# Antibody Fv design against glycerol-3-phosphate cytidylyltransferase

Target, glycerol-3-phosphate cytidylyltransferase: MKKVMIFGTFDIFHPGHQSFLEQAKKCGDYLIVVVARDETVVKVKKQGTINNERKRLETIKKNELSDKVVMGSLGDKYEVLKKHKPDVICLGYDQKFFVDKLKDKLEEFKLNNTKIIKLKSYRPEIYKSSKLK

Starting Fv, numbered sequentially along each chain: VH: EVQLVQSGAEVKKPGASVKVSCKASGYTFINKKIHWVRQAPGQGLEWIGYIFALFDEITYRRKFQGRVTMTADTSTSTVYMELSSLRSEDTAVYYCARTALDVTGFAYWGQGTLVTVSS VL: DVQVTQSPSSLSASVGDRVTITCRSSQSLETETSSGLLSWYLHKPGKAPQLLIYEDSKRLSGVPDRFSGSGSGTDFTLTISSLQPEDFATYYCQQLFKPPLTFGQGTKVEIK

Folding the sequences together gives this model.
Amino acid sequence: MKKVMIFGTFDIFHPGHQSFLEQAKKCGDYLIVVVARDETVVKVKKQGTINNERKRLETIKKNELSDKVVMGSLGDKYEVLKKHKPDVICLGYDQKFFVDKLKDKLEEFKLNNTKIIKLKSYRPEIYKSSKLK
Amino acid sequence: EVQLVQSGAEVKKPGASVKVSCKASGYTFINKKIHWVRQAPGQGLEWIGYIFALFDEITYRRKFQGRVTMTADTSTSTVYMELSSLRSEDTAVYYCARTALDVTGFAYWGQGTLVTVSS
Amino acid sequence: DVQVTQSPSSLSASVGDRVTITCRSSQSLETETSSGLLSWYLHKPGKAPQLLIYEDSKRLSGVPDRFSGSGSGTDFTLTISSLQPEDFATYYCQQLFKPPLTFGQGTKVEIK
Repeated sequence: MKKVMIFGTFDIFHPGHQSFLEQAKKCGDYLIVVVARDETVVKVKKQGTINNERKRLETIKKNELSDKVVMGSLGDKYEVLKKHKPDVICLGYDQKFFVDKLKDKLEEFKLNNTKIIKLKSYRPEIYKSSKLK
Repeated sequence: EVQLVQSGAEVKKPGASVKVSCKASGYTFINKKIHWVRQAPGQGLEWIGYIFALFDEITYRRKFQGRVTMTADTSTSTVYMELSSLRSEDTAVYYCARTALDVTGFAYWGQGTLVTVSS
Repeated sequence: DVQVTQSPSSLSASVGDRVTITCRSSQSLETETSSGLLSWYLHKPGKAPQLLIYEDSKRLSGVPDRFSGSGSGTDFTLTISSLQPEDFATYYCQQLFKPPLTFGQGTKVEIK
């Protein structure tokens, strides 16, 4: 079983989020989605979300493409890596803040075989054909 | 609530084919793999393979390769398993199954379909 | 392929007995990143299998406390601490490490 992990806010679910989930799921067998905490989003993006973290989490659970949905850590944001030990981490093209210490944390946690894959797109042309359903 | 409802029992002659259906409800059908498992009389459980409709991803256990075909109909949320060139040892109860959120094992099962191959 | 072998193949027991069933994998079900890839099922004639234990030791919601799973690597155990009348069934382990997702041959628990 190959475990894949992704991170995101997932405030208002849209076709870009669906594409992200689908691409990540294709990278392995077991998809773990980490939903950013409300406090973390305020600190990083300097503004709040429309939906609170509990609602954002439940939206991803109801999608059912993921196999596990968890909240991010309020302390060290990388602690979920230690707990869940993914084989693959998929990153969106715009997740620069989280990536800054990712490789160092993987080494610290003895996750030497974990692969990092950068997903290229929330491409509108991919989702224009799917319509927003 | 998640439900997997299978087609009824079938009696077939050796050399024929059988197509068992598994209708899914209560979830977004294409987002989960559907596995097939059988049990012949007096035998243990045997994994056959799975279909993942979202990606058209299919895996068969090697012993069934060439005789088994799994398909999905997204409009009816139904998976089919077809087994061809039937032999008496293919007599079994056939089950569809899936995992659940946070559960790596098969938490949901169809009621089973008895396929009898008799000469 | 990964094979899993159960012991014993069958056993006779009385209500109230402690029952232990073992499952041995032909290779480790653990890596640096992966663990918890063994499940246990209960199966009665005419009914679908029932998941009892997943991820080696996690009890599915609604499964009685008398069922417990333990072990790691290649050696796993299902324990029934006090056998009840409804527990007379065949038990299967299954590895979820990699396809084919093989089951053990089964352990039939019979009334003495």

All structures and binding outcomes here were predicted by computation, not measured.

## 1. VH N31Y + K33Y + VL T33S + P99K

The short version for VH N31Y + K33Y + VL T33S + P99K was better predicted binding, and this candidate became the current lead. VH Tyr31 traded asparagine's hydrogen bond to the target's Asn63 backbone for one to Gln18, and extended the packing from Leu65 to Asn63 and Glu64. VH Tyr33 gave up a salt bridge to target Asp29.

VL Ser33 kept hydrogen bonds to target Lys3 and Asp87 but stopped resting against Lys85, while VL Lys99 made no lasting contact. The broader packing of VH Tyr31 may have helped, but no replacement was tested alone.

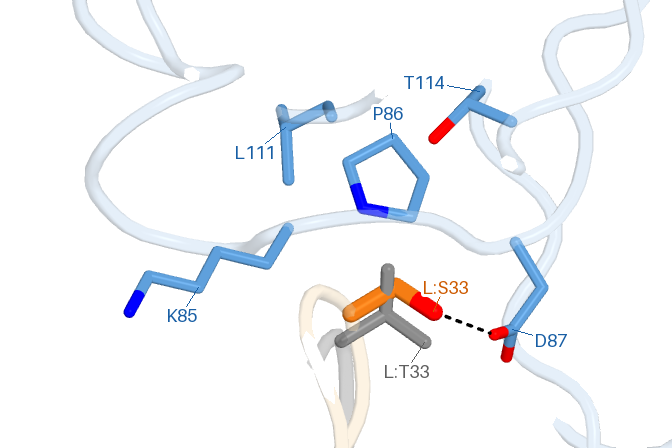
VL T33S near target Lys85 and Asp87, with the old side chain gray, the new one orange and target residues blue. Throughout, dashed lines are the polar contacts of just the one model drawn; only those that persist from model to model count as bonds in the text.

## 2. VH Y27L + Y31S + K32T + VL E55G

The predicted grip of VH Y27L + Y31S + K32T + VL E55G was far looser than the current lead's. No reliable complex emerged. The replacements removed the VH Tyr31 ring and the VH Lys32 side chain, which had hydrogen-bonded to the target backbone at Glu64 and Ser66. Serine and threonine may have been too short to reach that loop. The other two positions had made only slight contact.

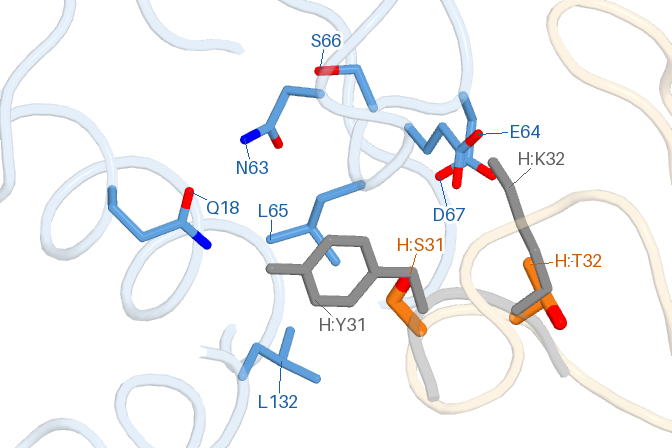
VH Y31S + K32T overlaid on the earlier pose, near target Gln18 and Asn63 to Asp67.

## 3. VH L54F + E57R

The VH L54F + E57R candidate was predicted to associate far less readily than the current lead. VH Phe54 lay against target Glu22, whereas leucine had covered Leu65. VH Arg57 removed a negative charge near target Asp29 and hydrogen-bonded to the backbone of Lys26 and Gly28. Those arginine contacts looked favorable, so the lost hydrophobic pairing with target Leu65 was a possible cause.

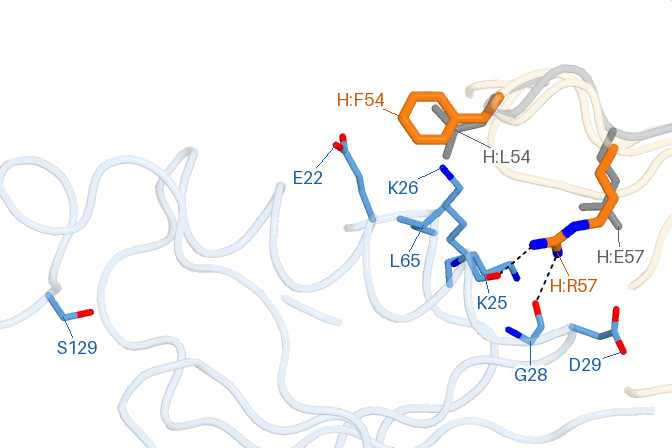
VH L54F + E57R near target Glu22, Lys26, Gly28, Asp29 and Leu65.

## 4. VH Y31A + F55R + L101I

Introducing VH Y31A + F55R + L101I sharply lowered predicted affinity, and the candidate was dropped. Its placement was uncertain. In the lead, VH Phe55 had lain across target Glu22, Lys25 and Lys26, so arginine would have brought positive charge toward two lysines. Alanine removed the VH Tyr31 ring, and isoleucine reshaped a contact with target Lys61 and Asp67. Any of these could have contributed.

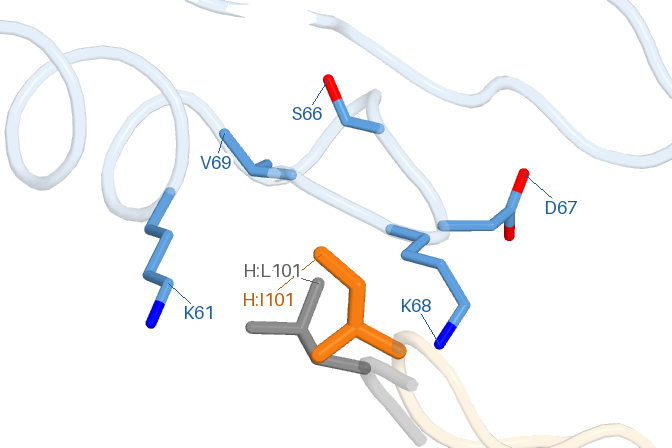
VH L101I overlaid on the earlier pose, near target Lys61 and Asp67.

## 5. VH E57R + T104P

With VH E57R + T104P, computed binding came out stronger, and both replacements were carried forward. VH Arg57 again bonded to the target's Lys26 and Gly28 backbone and removed the like charge beside Asp29. VH Pro104 sat against target Met1 and Tyr30, as threonine had, and may have stiffened CDR-H3. The gain came despite a lost salt bridge from VH Asp102 to target Lys68, and cast suspicion on L54F in candidate 3.

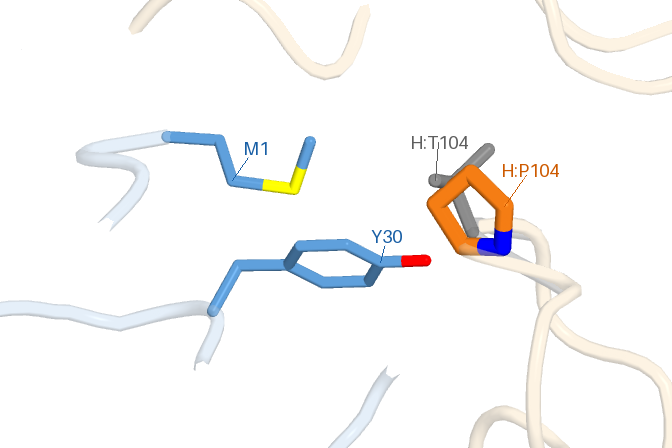
VH T104P beside target Met1 and Tyr30.

## 6. VH L54F + F55D + VL T31G

Prediction placed VH L54F + F55D + VL T31G about level with the current lead, which was retained. VH Asp55 only grazed target Lys26, giving up phenylalanine's broad contact with the helix, while VH Phe54 settled against target Glu22 and Lys26. One ring may have stood in for the other. VL Gly31 made only faint contact with target Lys85.

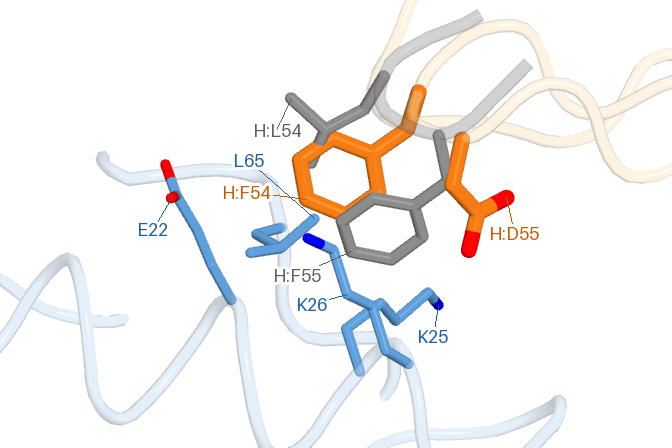
VH L54F + F55D near target Glu22, Lys25, Lys26 and Leu65.

## 7. VH L54F + VL F97Y

In short, VH L54F + VL F97Y was predicted to bind worse than the current lead and was not kept. VH Phe54 leaned on target Glu22, where leucine had brushed Glu22 and Leu65. VL Tyr97 preserved the main-chain hydrogen bond to target Met1. Elsewhere, VH Tyr31 lost its packing with target Asn63, and VL Ser33 its bond to target Asp87, suggesting that the added bulk shifted the fit.

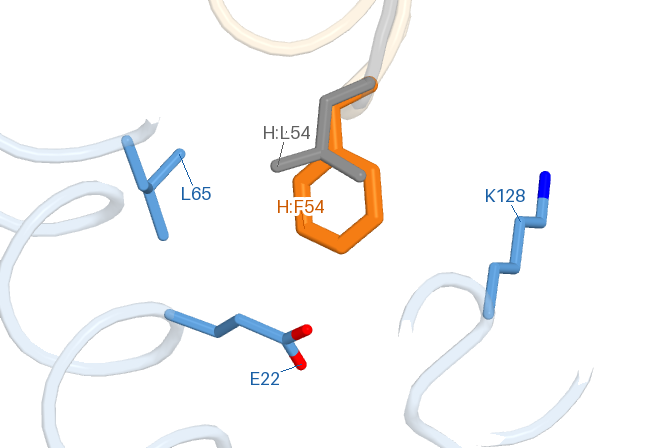
VH L54F near target Glu22 and Leu65.

## 8. VH T99R + VL S33T + F97L

The modelled hold of VH T99R + VL S33T + F97L was much looser than the current lead's. Without a dependable structure, the cause remained unclear. VH Thr99 had lightly touched target Asp67, and arginine may have been too large there despite its complementary charge. VL Ser33 had bonded to target Asp87, and VL Phe97 to target Met1 through backbone atoms that leucine also has.

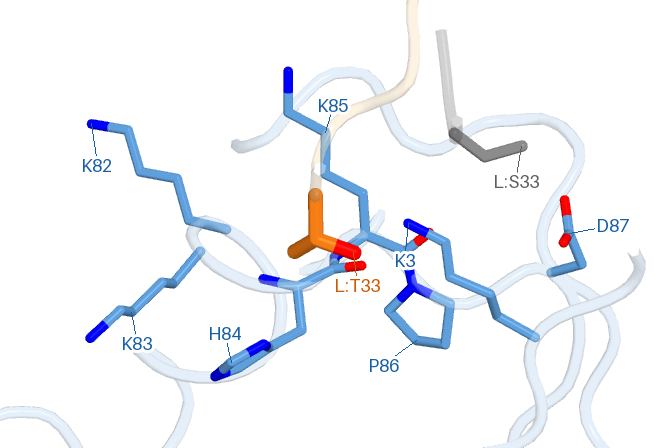
VL S33T overlaid on the earlier pose, near target Lys3, Lys85 and Asp87.

## 9. VH L101I + VL S34A + L96I + K99R

Introducing VH L101I + VL S34A + L96I + K99R lowered expected affinity, so the lead stood. VH Ile101 kept leucine's packing with target Asp67 but not Lys61. VL Ile96 touched target Met1 without leucine's backbone hydrogen bond. Branching close to the main chain may have suited neither site. VL positions 34 and 99 remained marginal contacts.

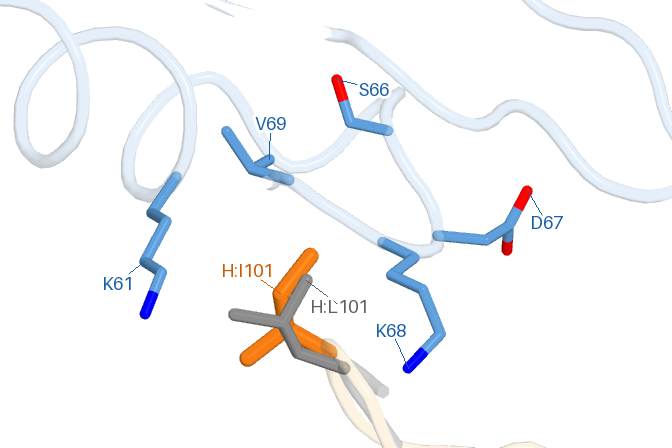
VH L101I near target Lys61, Asp67 and Val69.

## 10. VH T99N + D102N

With VH T99N + D102N, predicted binding came out about equal to the current lead's, and neither replacement was kept. VH Asn99 gained a hydrogen bond to target Asp67. VH Asn102 retained aspartate's contacts with target Asp67 and Lys68 and added a bond to the Val69 backbone. VH Leu101 lost its packing with target Asp67, which, along with the cost of stripping water from polar groups, may have offset the new bonds.

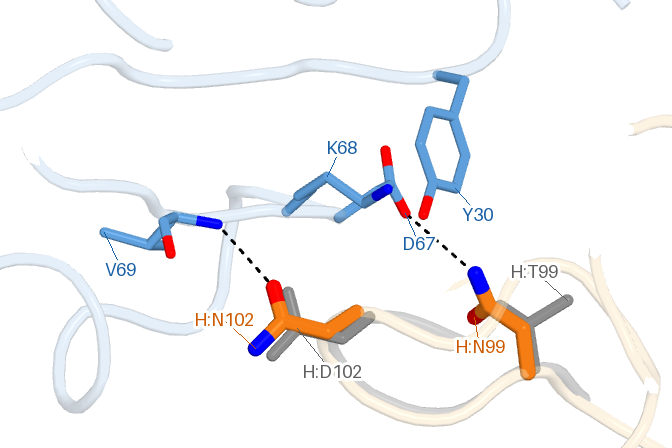
VH T99N + D102N near target Asp67, Lys68 and Val69.

## 11. VH Y33H + F52I + VL E32G

Prediction placed VH Y33H + F52I + VL E32G above the current lead, which it replaced. The smaller VH His33 fitted against target Asp29, which tyrosine had only skimmed. VH Ile52 had less contact with target Lys25 than phenylalanine had, and VL Gly32 shed faint contacts with target Lys110 to Asn113. VH Lys32 regained a salt bridge to target Asp67 that candidate 1 had lost. The smaller side chains may together have let the Fv seat better.

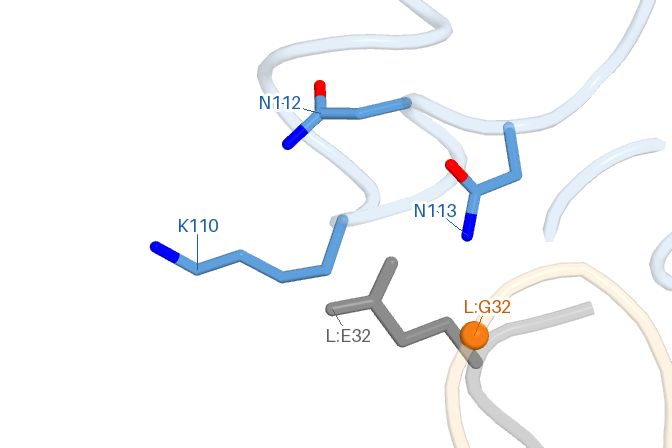
VL E32G near target Lys110, Asn112 and Asn113.

## 12. VH H33K + F55Y

The verdict on VH H33K + F55Y was far worse predicted binding than the current lead's. No trustworthy complex was obtained. The replacements altered both the histidine against target Asp29 and the phenylalanine on the neighboring helix. VH Lys33 had paired with target Asp29 in the starting design, but VL Lys99 now held that partner, so the two lysines may have competed.

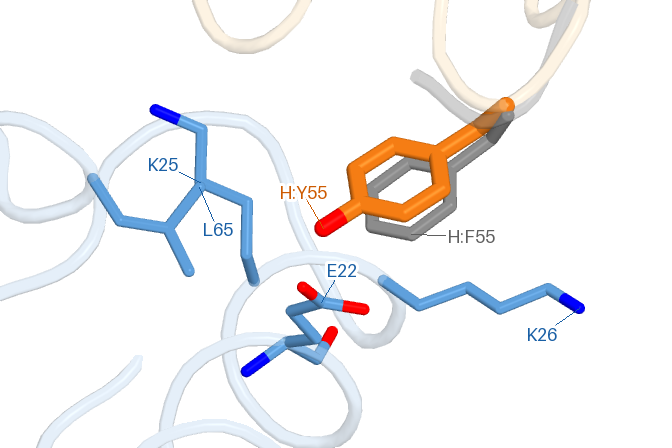
VH F55Y overlaid on the earlier pose, near target Glu22, Lys25 and Lys26.

## 13. VH H33K + VL K99P

The predicted grip of VH H33K + VL K99P was far looser, and the lead was unchanged. The candidate could not be placed reliably. Restoring these two starting residues removed both the VH His33 packing and the VL Lys99 salt bridge at target Asp29. Competing lysines could not explain this result, which suggested that the remodelled interface had come to depend on its newer contacts there.

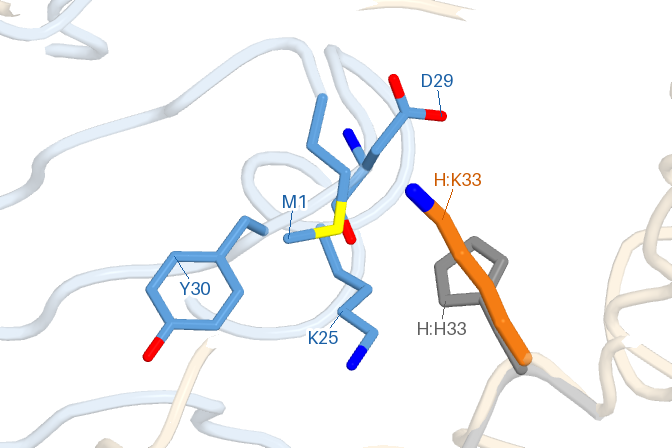
VH H33K overlaid on the earlier pose, near target Lys25, Asp29 and Tyr30.

## 14. VH F55Y + VL S33T

The VH F55Y + VL S33T candidate was expected to associate less readily than the current lead. VH Tyr55 kept the packing across target Glu22, Lys25 and Lys26 and added a hydrogen bond to the Glu22 backbone. VL Thr33 lost serine's slight contact with target Lys85, and VH Asp102 lost a backbone bond to target Lys68. These small changes did not clearly explain the decline.

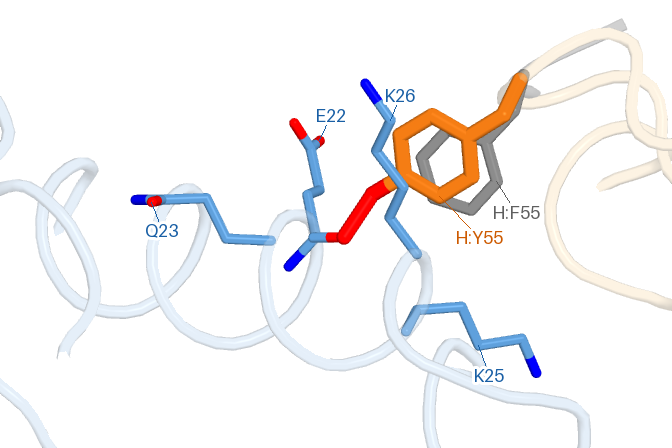
VH F55Y near target Glu22, Gln23, Lys25 and Lys26.

## 15. VH H33L + P104F

Introducing VH H33L + P104F greatly lowered computed affinity, and the lead was retained. No convincing binding mode was found. Leucine would have put a nonpolar group against target Asp29, and phenylalanine may have crowded target Tyr30, where proline had fitted.

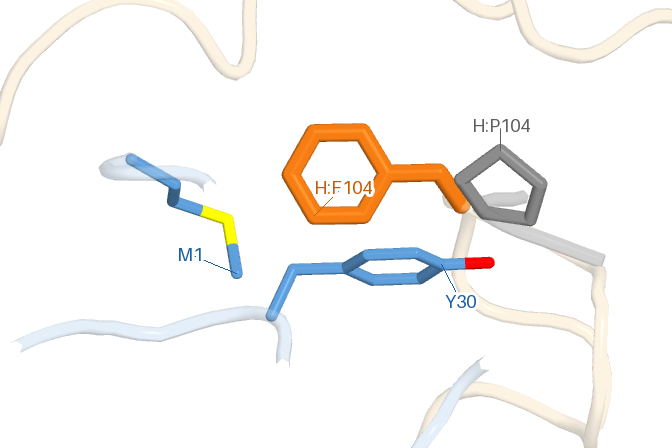
VH P104F near target Met1 and Tyr30.

## Final design and target preferences

Candidate 11 was the best overall, with a confidently modelled interface and far better predicted binding than the start. It carried VH N31Y + K33H + F52I + E57R + T104P and VL E32G + T33S + P99K.

Final Fv: VH: EVQLVQSGAEVKKPGASVKVSCKASGYTFIYKHIHWVRQAPGQGLEWIGYIIALFDRITYRRKFQGRVTMTADTSTSTVYMELSSLRSEDTAVYYCARTALDVPGFAYWGQGTLVTVSS VL: DVQVTQSPSSLSASVGDRVTITCRSSQSLETGSSSGLLSWYLHKPGKAPQLLIYEDSKRLSGVPDRFSGSGSGTDFTLTISSLQPEDFATYYCQQLFKKPLTFGQGTKVEIK

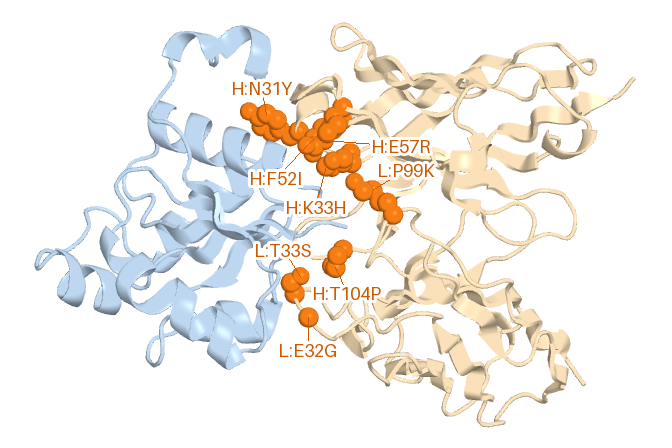
The final complex, with the target pale blue, the binder pale orange and side chains that differ from the start as orange spheres.

Because replacements always came in groups, the preferences at single positions were inferred. Along the target's Lys61 to Val69 stretch, the predictions favored a large polar ring at VH Tyr31, a long positive side chain at VH Lys32 and leucine at VH 101. Either aspartate or asparagine served at VH 102. Around target Asp29, they favored a compact polar ring at VH His33 and positive charges at VH Arg57 and VL Lys99. They also favored a ring on the target's Glu22 to Lys26 helix, supplied by VH Phe55, a compact VH Pro104 against target Tyr30, and backbone bonds from VL Leu96 and Phe97 to target Met1.

The predictions disfavored candidates that shrank VH Tyr31, replaced VH His33 with lysine or leucine, put isoleucine at VH 101, restored threonine at VL 33, or placed large side chains at VH 99 or 104. Phenylalanine at VH 54 was tolerated only in the candidate lacking VH Phe55, and extra hydrogen bonds were no guarantee of better predicted binding.